Researcher: The target is a CYTH domain-containing protein from Carnobacteriaceae: MGTLIEKEIRTGLSEQDYHKLYQVFECQNRKKIMQENYYFDTKDFDLRHHQLGLRIRLDDIQAEYTLKEPLSDKQKLETTDILSLDDAKEHLTHGTFPKKHVSQKLDQYHIYDTDLCQIGSLKNERYEINTLQGLWVLDKSHFPNGISYELEFEYIHSTKPFFDFLETHAIPFQDIPTKLARAVSKL

The starting minibinder is: MTDEELAAEVIARIDQGGLPPDPAKADRIFELIRRTPDDEDKQAFAEFQRQRYARRHGLGEEWLRR

Computed backbone of the complex, before any changes:
Amino acid sequence: MGTLIEKEIRTGLSEQDYHKLYQVFECQNRKKIMQENYYFDTKDFDLRHHQLGLRIRLDDIQAEYTLKEPLSDKQKLETTDILSLDDAKEHLTHGTFPKKHVSQKLDQYHIYDTDLCQIGSLKNERYEINTLQGLWVLDKSHFPNGISYELEFEYIHSTKPFFDFLETHAIPFQDIPTKLARAVSKL
Amino acid sequence: MTDEELAAEVIARIDQGGLPPDPAKADRIFELIRRTPDDEDKQAFAEFQRQRYARRHGLGEEWLRR
Repeated sequence: MGTLIEKEIRTGLSEQDYHKLYQVFECQNRKKIMQENYYFDTKDFDLRHHQLGLRIRLDDIQAEYTLKEPLSDKQKLETTDILSLDDAKEHLTHGTFPKKHVSQKLDQYHIYDTDLCQIGSLKNERYEINTLQGLWVLDKSHFPNGISYELEFEYIHSTKPFFDFLETHAIPFQDIPTKLARAVSKL
Repeated sequence: MTDEELAAEVIARIDQGGLPPDPAKADRIFELIRRTPDDEDKQAFAEFQRQRYARRHGLGEEWLRR
């Protein structure tokens, strides 16, 4: 199976607030996860028209081929196929895609591998902080046109701990576009 | 071992590079947390982390149903 519900909330951060949270989370003592993200659509933007997101993400261990489908305001369905780094690099080089759960989902939208092309990319520096209330994620993202910072919270029960945390650290809530939307922006 | 001590140990293992690569050992640790009958927060935490563990290690639905 490869489909899970993702429950998350996020805020944009100023560079100053990013560095403040880096210290609060003691990120110097944590593993930095380096990610490369490649985003795909058809030349007719079929995925965007269905509000779908399609990516291949590589880290230092493995790669993921992921389709995100809208479910509700703060929830998405994620269908994921795990790849080795070598397989993912070969796919990126040759413009091919795995024939697993993601391709089966795309078939339901009549979107086929031969119609897909890369539409954007970003590199991400990530720290993950696990707590009993959920997973905190501190991101520094390198887009073609700049750097952005964000805090994400994958919640178990509710978003209340997220807003309490922002209040405690005097961080303003900033609604921001998805990483996909920013990775394909030509600014 | 108290429920707080167990939860702290699980968090520390996850934060220090994740659970052991042996899925059977990882599943037993999550089962221990799930069987703590009077702490719904720790049970929910264990299920949350179990799903993340499965995703990160390419484990299938059969493992999750266990």

How does it sit?

Modeller: Every structure and outcome here is computed, and nothing is measured. The binder's third helix lies across target strands and loops. Its F45 and F48 cover a hydrophobic patch including the target's L132, L135 and I156, while R52 pairs with target E128. From the first helix, D15 pairs with target R30.

Researcher: Does F48→R/R56→T/G58→Y improve affinity?

Modeller: No, predicted affinity drops, with no reliable pose. Losing the third-helix ring against target L135 and I156 may hurt, though the edits aren't separable.

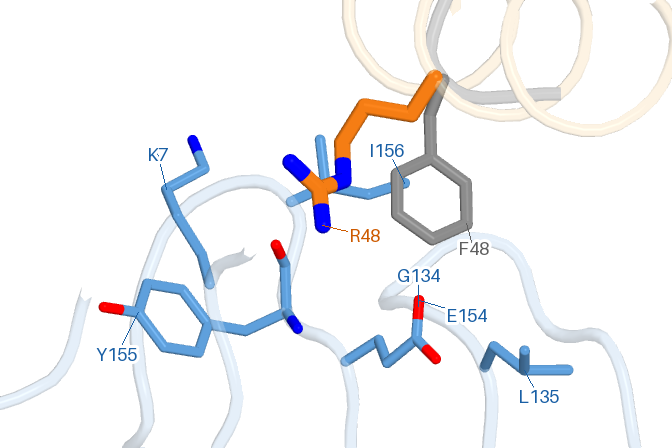
F48→R overlaid on the parent's pose near target L135 and I156, with the old side chain gray, the new orange and target residues blue. The close-ups each come from a single predicted structure, whose polar contacts are dashed; the discussion ignores those that don't recur across predictions.

Researcher: Does D15→Y/A44→Q/R56→T make it a weaker binder?

Modeller: Yes, weaker in prediction, and its placement is uncertain. Tyrosine cannot replace D15's salt bridge to target R30, one possible cause.

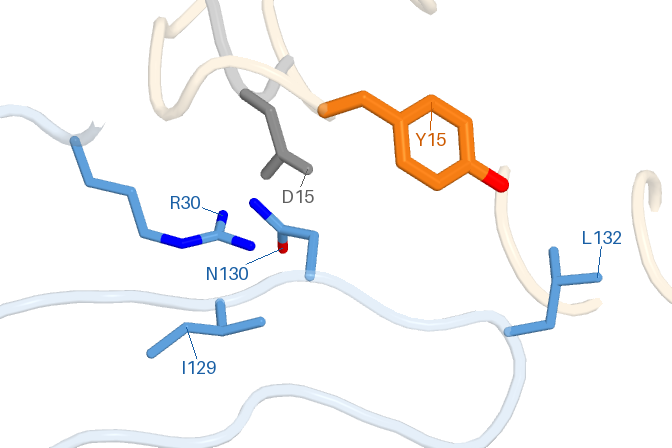
D15→Y near target R30 and N130.

Researcher: After D41→E/A44→N, does it attach better?

Modeller: Yes, far better in the model, and this becomes the parent sequence. In the third helix, D41 only grazes target H157, whereas the longer glutamate reaches L132 and hydrogen-bonds to Q133. N44 stays peripheral, and binder R56 gains salt bridges to target D59 and E64. Extra reach plausibly helps, but neither edit is isolated.

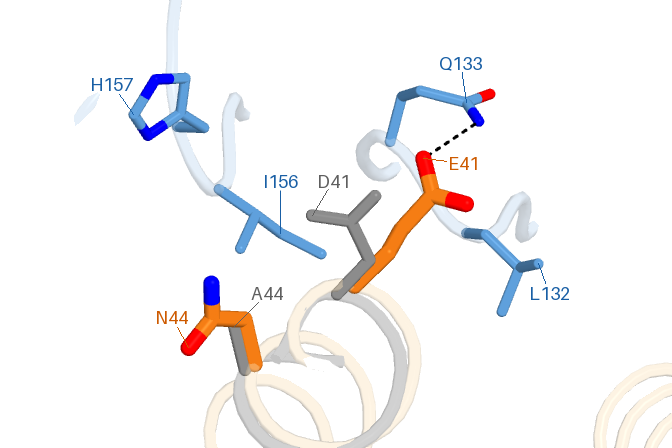
D41→E/A44→N near target L132, Q133 and I156.

Researcher: Can I order Q16→H/R52→Q without losing binding?

Modeller: No, expect a large drop. Position 16 makes no lasting contact, but neutral glutamine forfeits R52's salt bridges to target E128 and E154. Binder R56 also loses target E64.

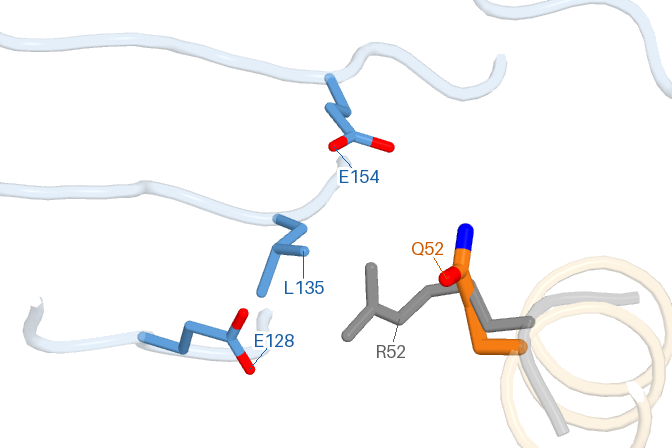
R52→Q near target E128 and E154.

Researcher: I need to at least match the parent sequence. Does Q16→S/E41→Y clear that bar?

Modeller: No, it is predicted to fall far short, without a trustworthy pose. Tyrosine may be too bulky for E41's place beside target L132 and Q133.

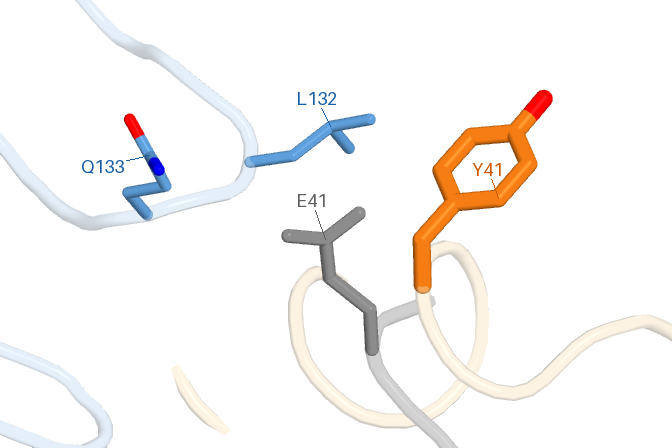
E41→Y near target L132 and Q133.

Researcher: Rate E41→L/F45→L/R52→F for affinity.

Modeller: Strongly negative, most likely, with no dependable placement. The edits remove a hydrogen-bonding group, a packing ring and the charge facing target E128 and E154. Any could matter.

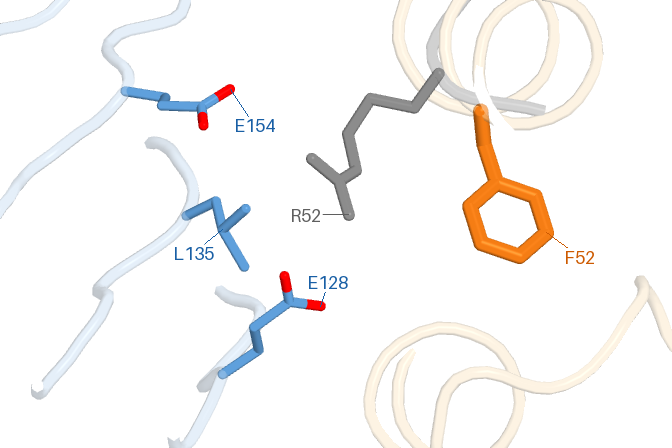
R52→F overlaid on the parent's pose near target E128 and E154.

Researcher: Does R56→Q/E61→F improve affinity?

Modeller: No, computed affinity drops. Glutamine keeps the backbone hydrogen bond to target Q62 but loses the salt bridges to D59 and E64, suggesting that charge matters. F61, in the fourth helix, finds no steady partner.

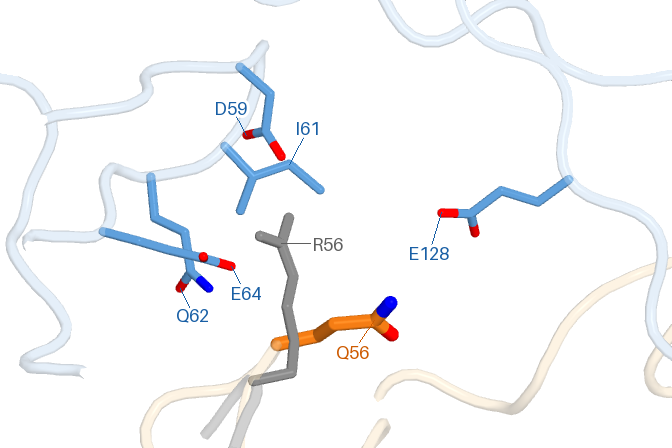
R56→Q near target D59, Q62 and E64.

Researcher: Does I14→L/R52→L weaken it?

Modeller: Yes, it is modelled as weaker. Leucine at 52 cannot pair with target E128 or E154, and binder R56 trades target D59 for E128. In the first helix, L14 loosens against target N130.

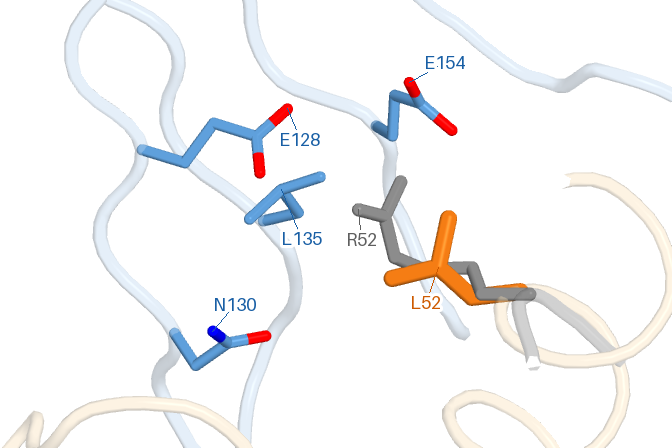
R52→L near target E128, L135 and E154.

Researcher: Does E41→R/F48→Y/Q49→E attach better?

Modeller: No, far less well in prediction, and no pose is convincing. The edits reverse a charge near target Q133, add a hydroxyl at the hydrophobic patch and make N130's partner acidic. Their effects can't be untangled.

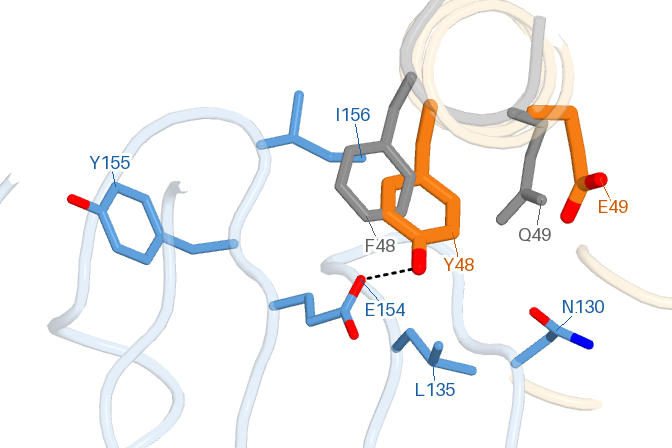
F48→Y/Q49→E near target N130, L135 and I156.

Researcher: Can I order G18→D/E31→D/L32→A without losing binding?

Modeller: Yes, predicted binding improves greatly, making this the parent sequence. None of these loop and second-helix positions holds the target, before or after. Elsewhere, binder I11 gains packing on target T131, and binder K42 on L132. The helices may settle differently, but that is inference.

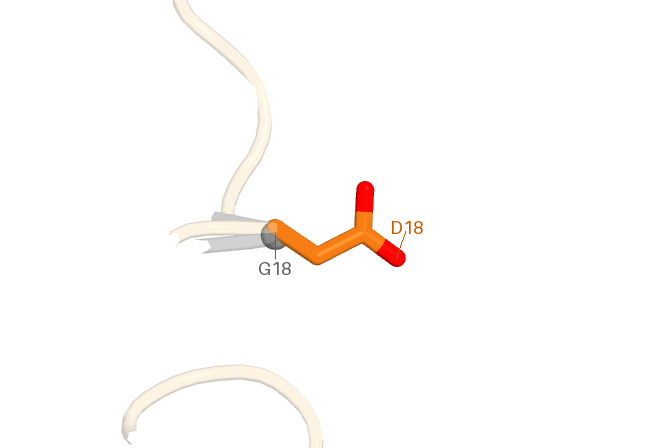
G18→D, with no target residue close enough to draw.

Researcher: Does Q51→M/R56→V/L59→V at least match the parent sequence?

Modeller: No, it is expected to fall far short. Positions 51 and 59 remain marginal, while short, neutral valine gives up R56's bonds to target D59, Q62 and E64. Binder F48 and R55 lose some packing too.

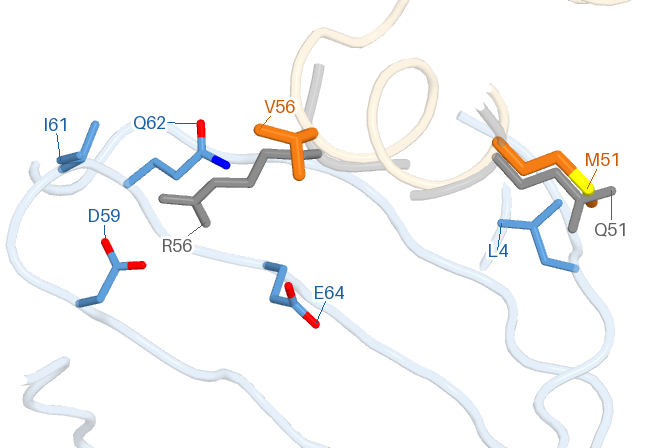
R56→V/Q51→M near target L4, D59 and E64.

Researcher: How would you rate F48→L/R56→Y?

Modeller: Most likely very negative, with the pose unresolved. Leucine offers target L135 and I156 less surface, and tyrosine offers D59 and E64 no charge.

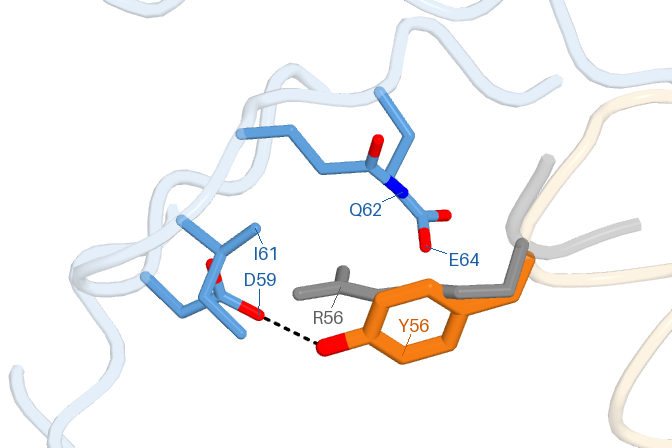
R56→Y near target D59, Q62 and E64.

Researcher: Does I14→L/G58→E raise affinity?

Modeller: No, modelled affinity drops sharply, although L14 now packs against target N130 and E58 against I82. Binder R56 loses its bridge to target E64. Perhaps replacing the loop glycine strains the neighbouring backbone or lets the new acid compete for R56.

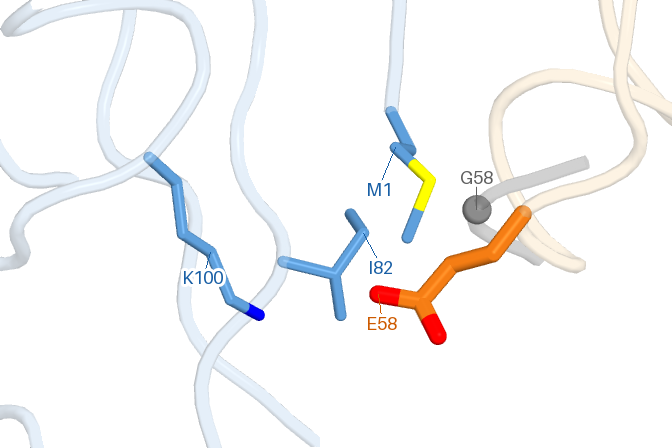
G58→E near target M1, I82 and K100.

Researcher: Is I14→R/D15→E/F45→L a weaker binder?

Modeller: Yes, much weaker in prediction, with no settled pose. Glutamate keeps D15's charge but may overshoot target R30 and N130, while leucine shrinks the cover over L132. No single cause stands out.

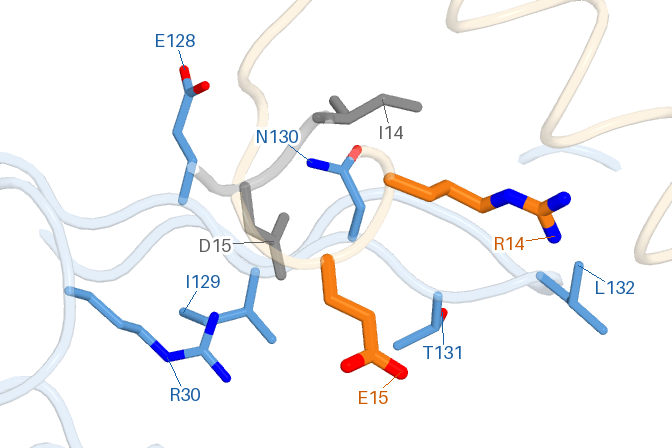
D15→E/I14→R overlaid on the parent's pose near target R30 and N130.

Researcher: After F45→H/E61→L, is attachment better?

Modeller: No, the model has it far worse. Histidine hydrogen-bonds to the backbone of target T131 but gives up F45's packing on T131 and I156. Binder I11 loses its packing too, and L61 merely brushes target T3. This patch seems to prefer a nonpolar ring.

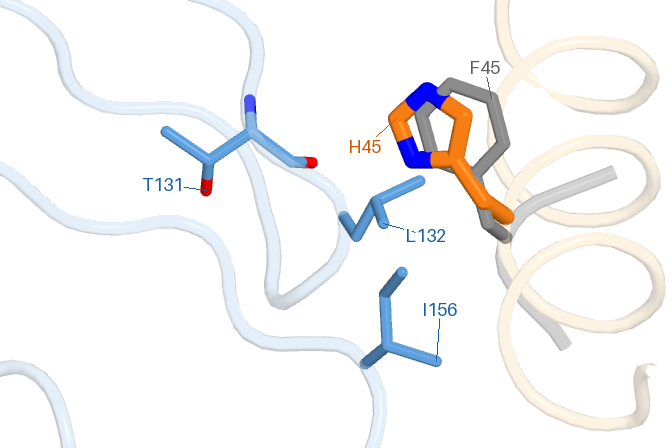
F45→H near target T131, L132 and I156.

Researcher: Is V10→I/D31→E/N44→A safe to order?

Modeller: No, binding likely drops a lot. Two edits undo earlier ones, and binder K42 loses target L132. Yet positions 10 and 31 stay off the interface and 44 only skims target I156, so direct contacts explain little.

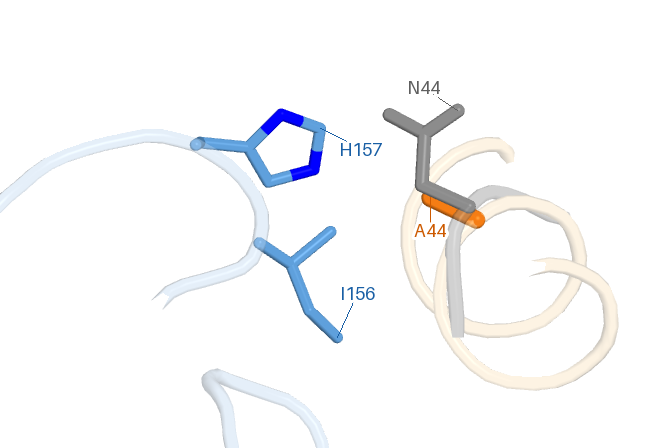
N44→A near target I156 and H157.

Researcher: Does E4→D/T36→I reach the parent sequence's level?

Modeller: Yes, and it is predicted to surpass it, so both edits carry forward. Neither the first-helix position nor the loop position engages the target, before or after, so contacts leave the gain unexplained.

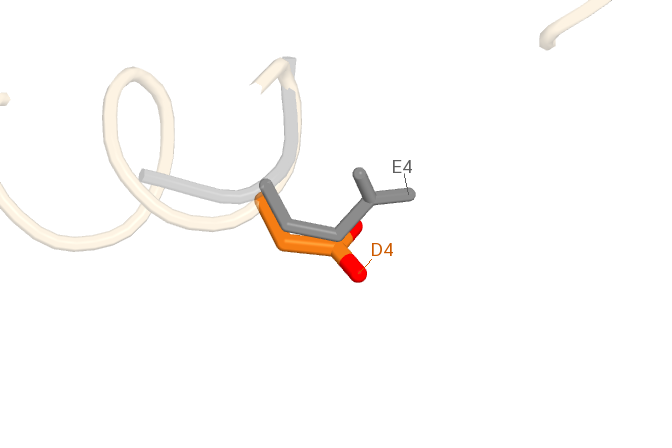
E4→D, with no target residue within drawing range.

Researcher: Is K42→M/R55→Y/R56→H positive, negative or null?

Modeller: Strongly negative, most likely. M42 still packs on target L132. Y55 hydrogen-bonds to target E78 and T80 but lacks R55's salt bridge to E78, and H56 loses those to D59 and E64. Neutral groups seem poor substitutes on this acidic surface.

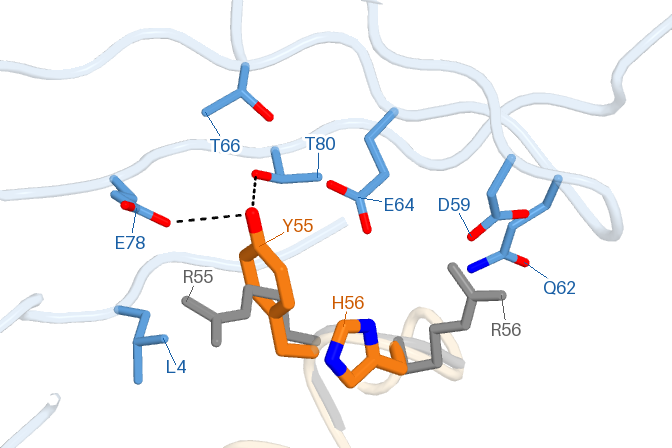
R55→Y/R56→H near target D59, E64, E78 and T80.

Researcher: Which design comes out best?

Modeller: The one carrying E4→D/G18→D/E31→D/L32→A/T36→I/D41→E/A44→N, with a confidently modelled interface and far better predicted binding than the start: MTDDELAAEVIARIDQGDLPPDPAKADRIFDAIRRIPDDEEKQNFAEFQRQRYARRHGLGEEWLRR

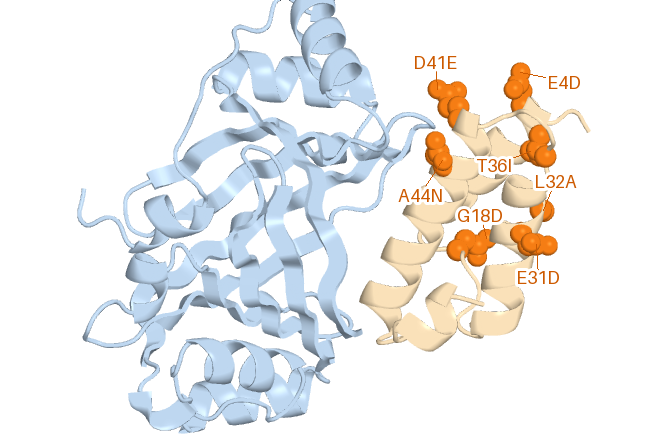
The final complex, with the target pale blue, the binder pale orange and changed side chains as orange spheres.

Researcher: What does this target want from a binder?

Modeller: The predictions favor a nonpolar core with charged partners around it. Binder F45 and F48 supply rings for target L132, L135 and I156, with I11 and K42 packing alongside. Long, positive side chains suit the target's acids: R52 for E128 and E154, R55 for E78, and R56 for D59 and E64. Binder D15 pairs with target R30 and joins Q49 in hydrogen-bonding to N130, while E41 reaches Q133.

The predictions argue against neutralizing those arginines, making the rings smaller or more polar, or putting glutamate at binder position 58. Since the edits come in groups, each preference is an inference, and positions away from the interface can evidently shift predicted binding too.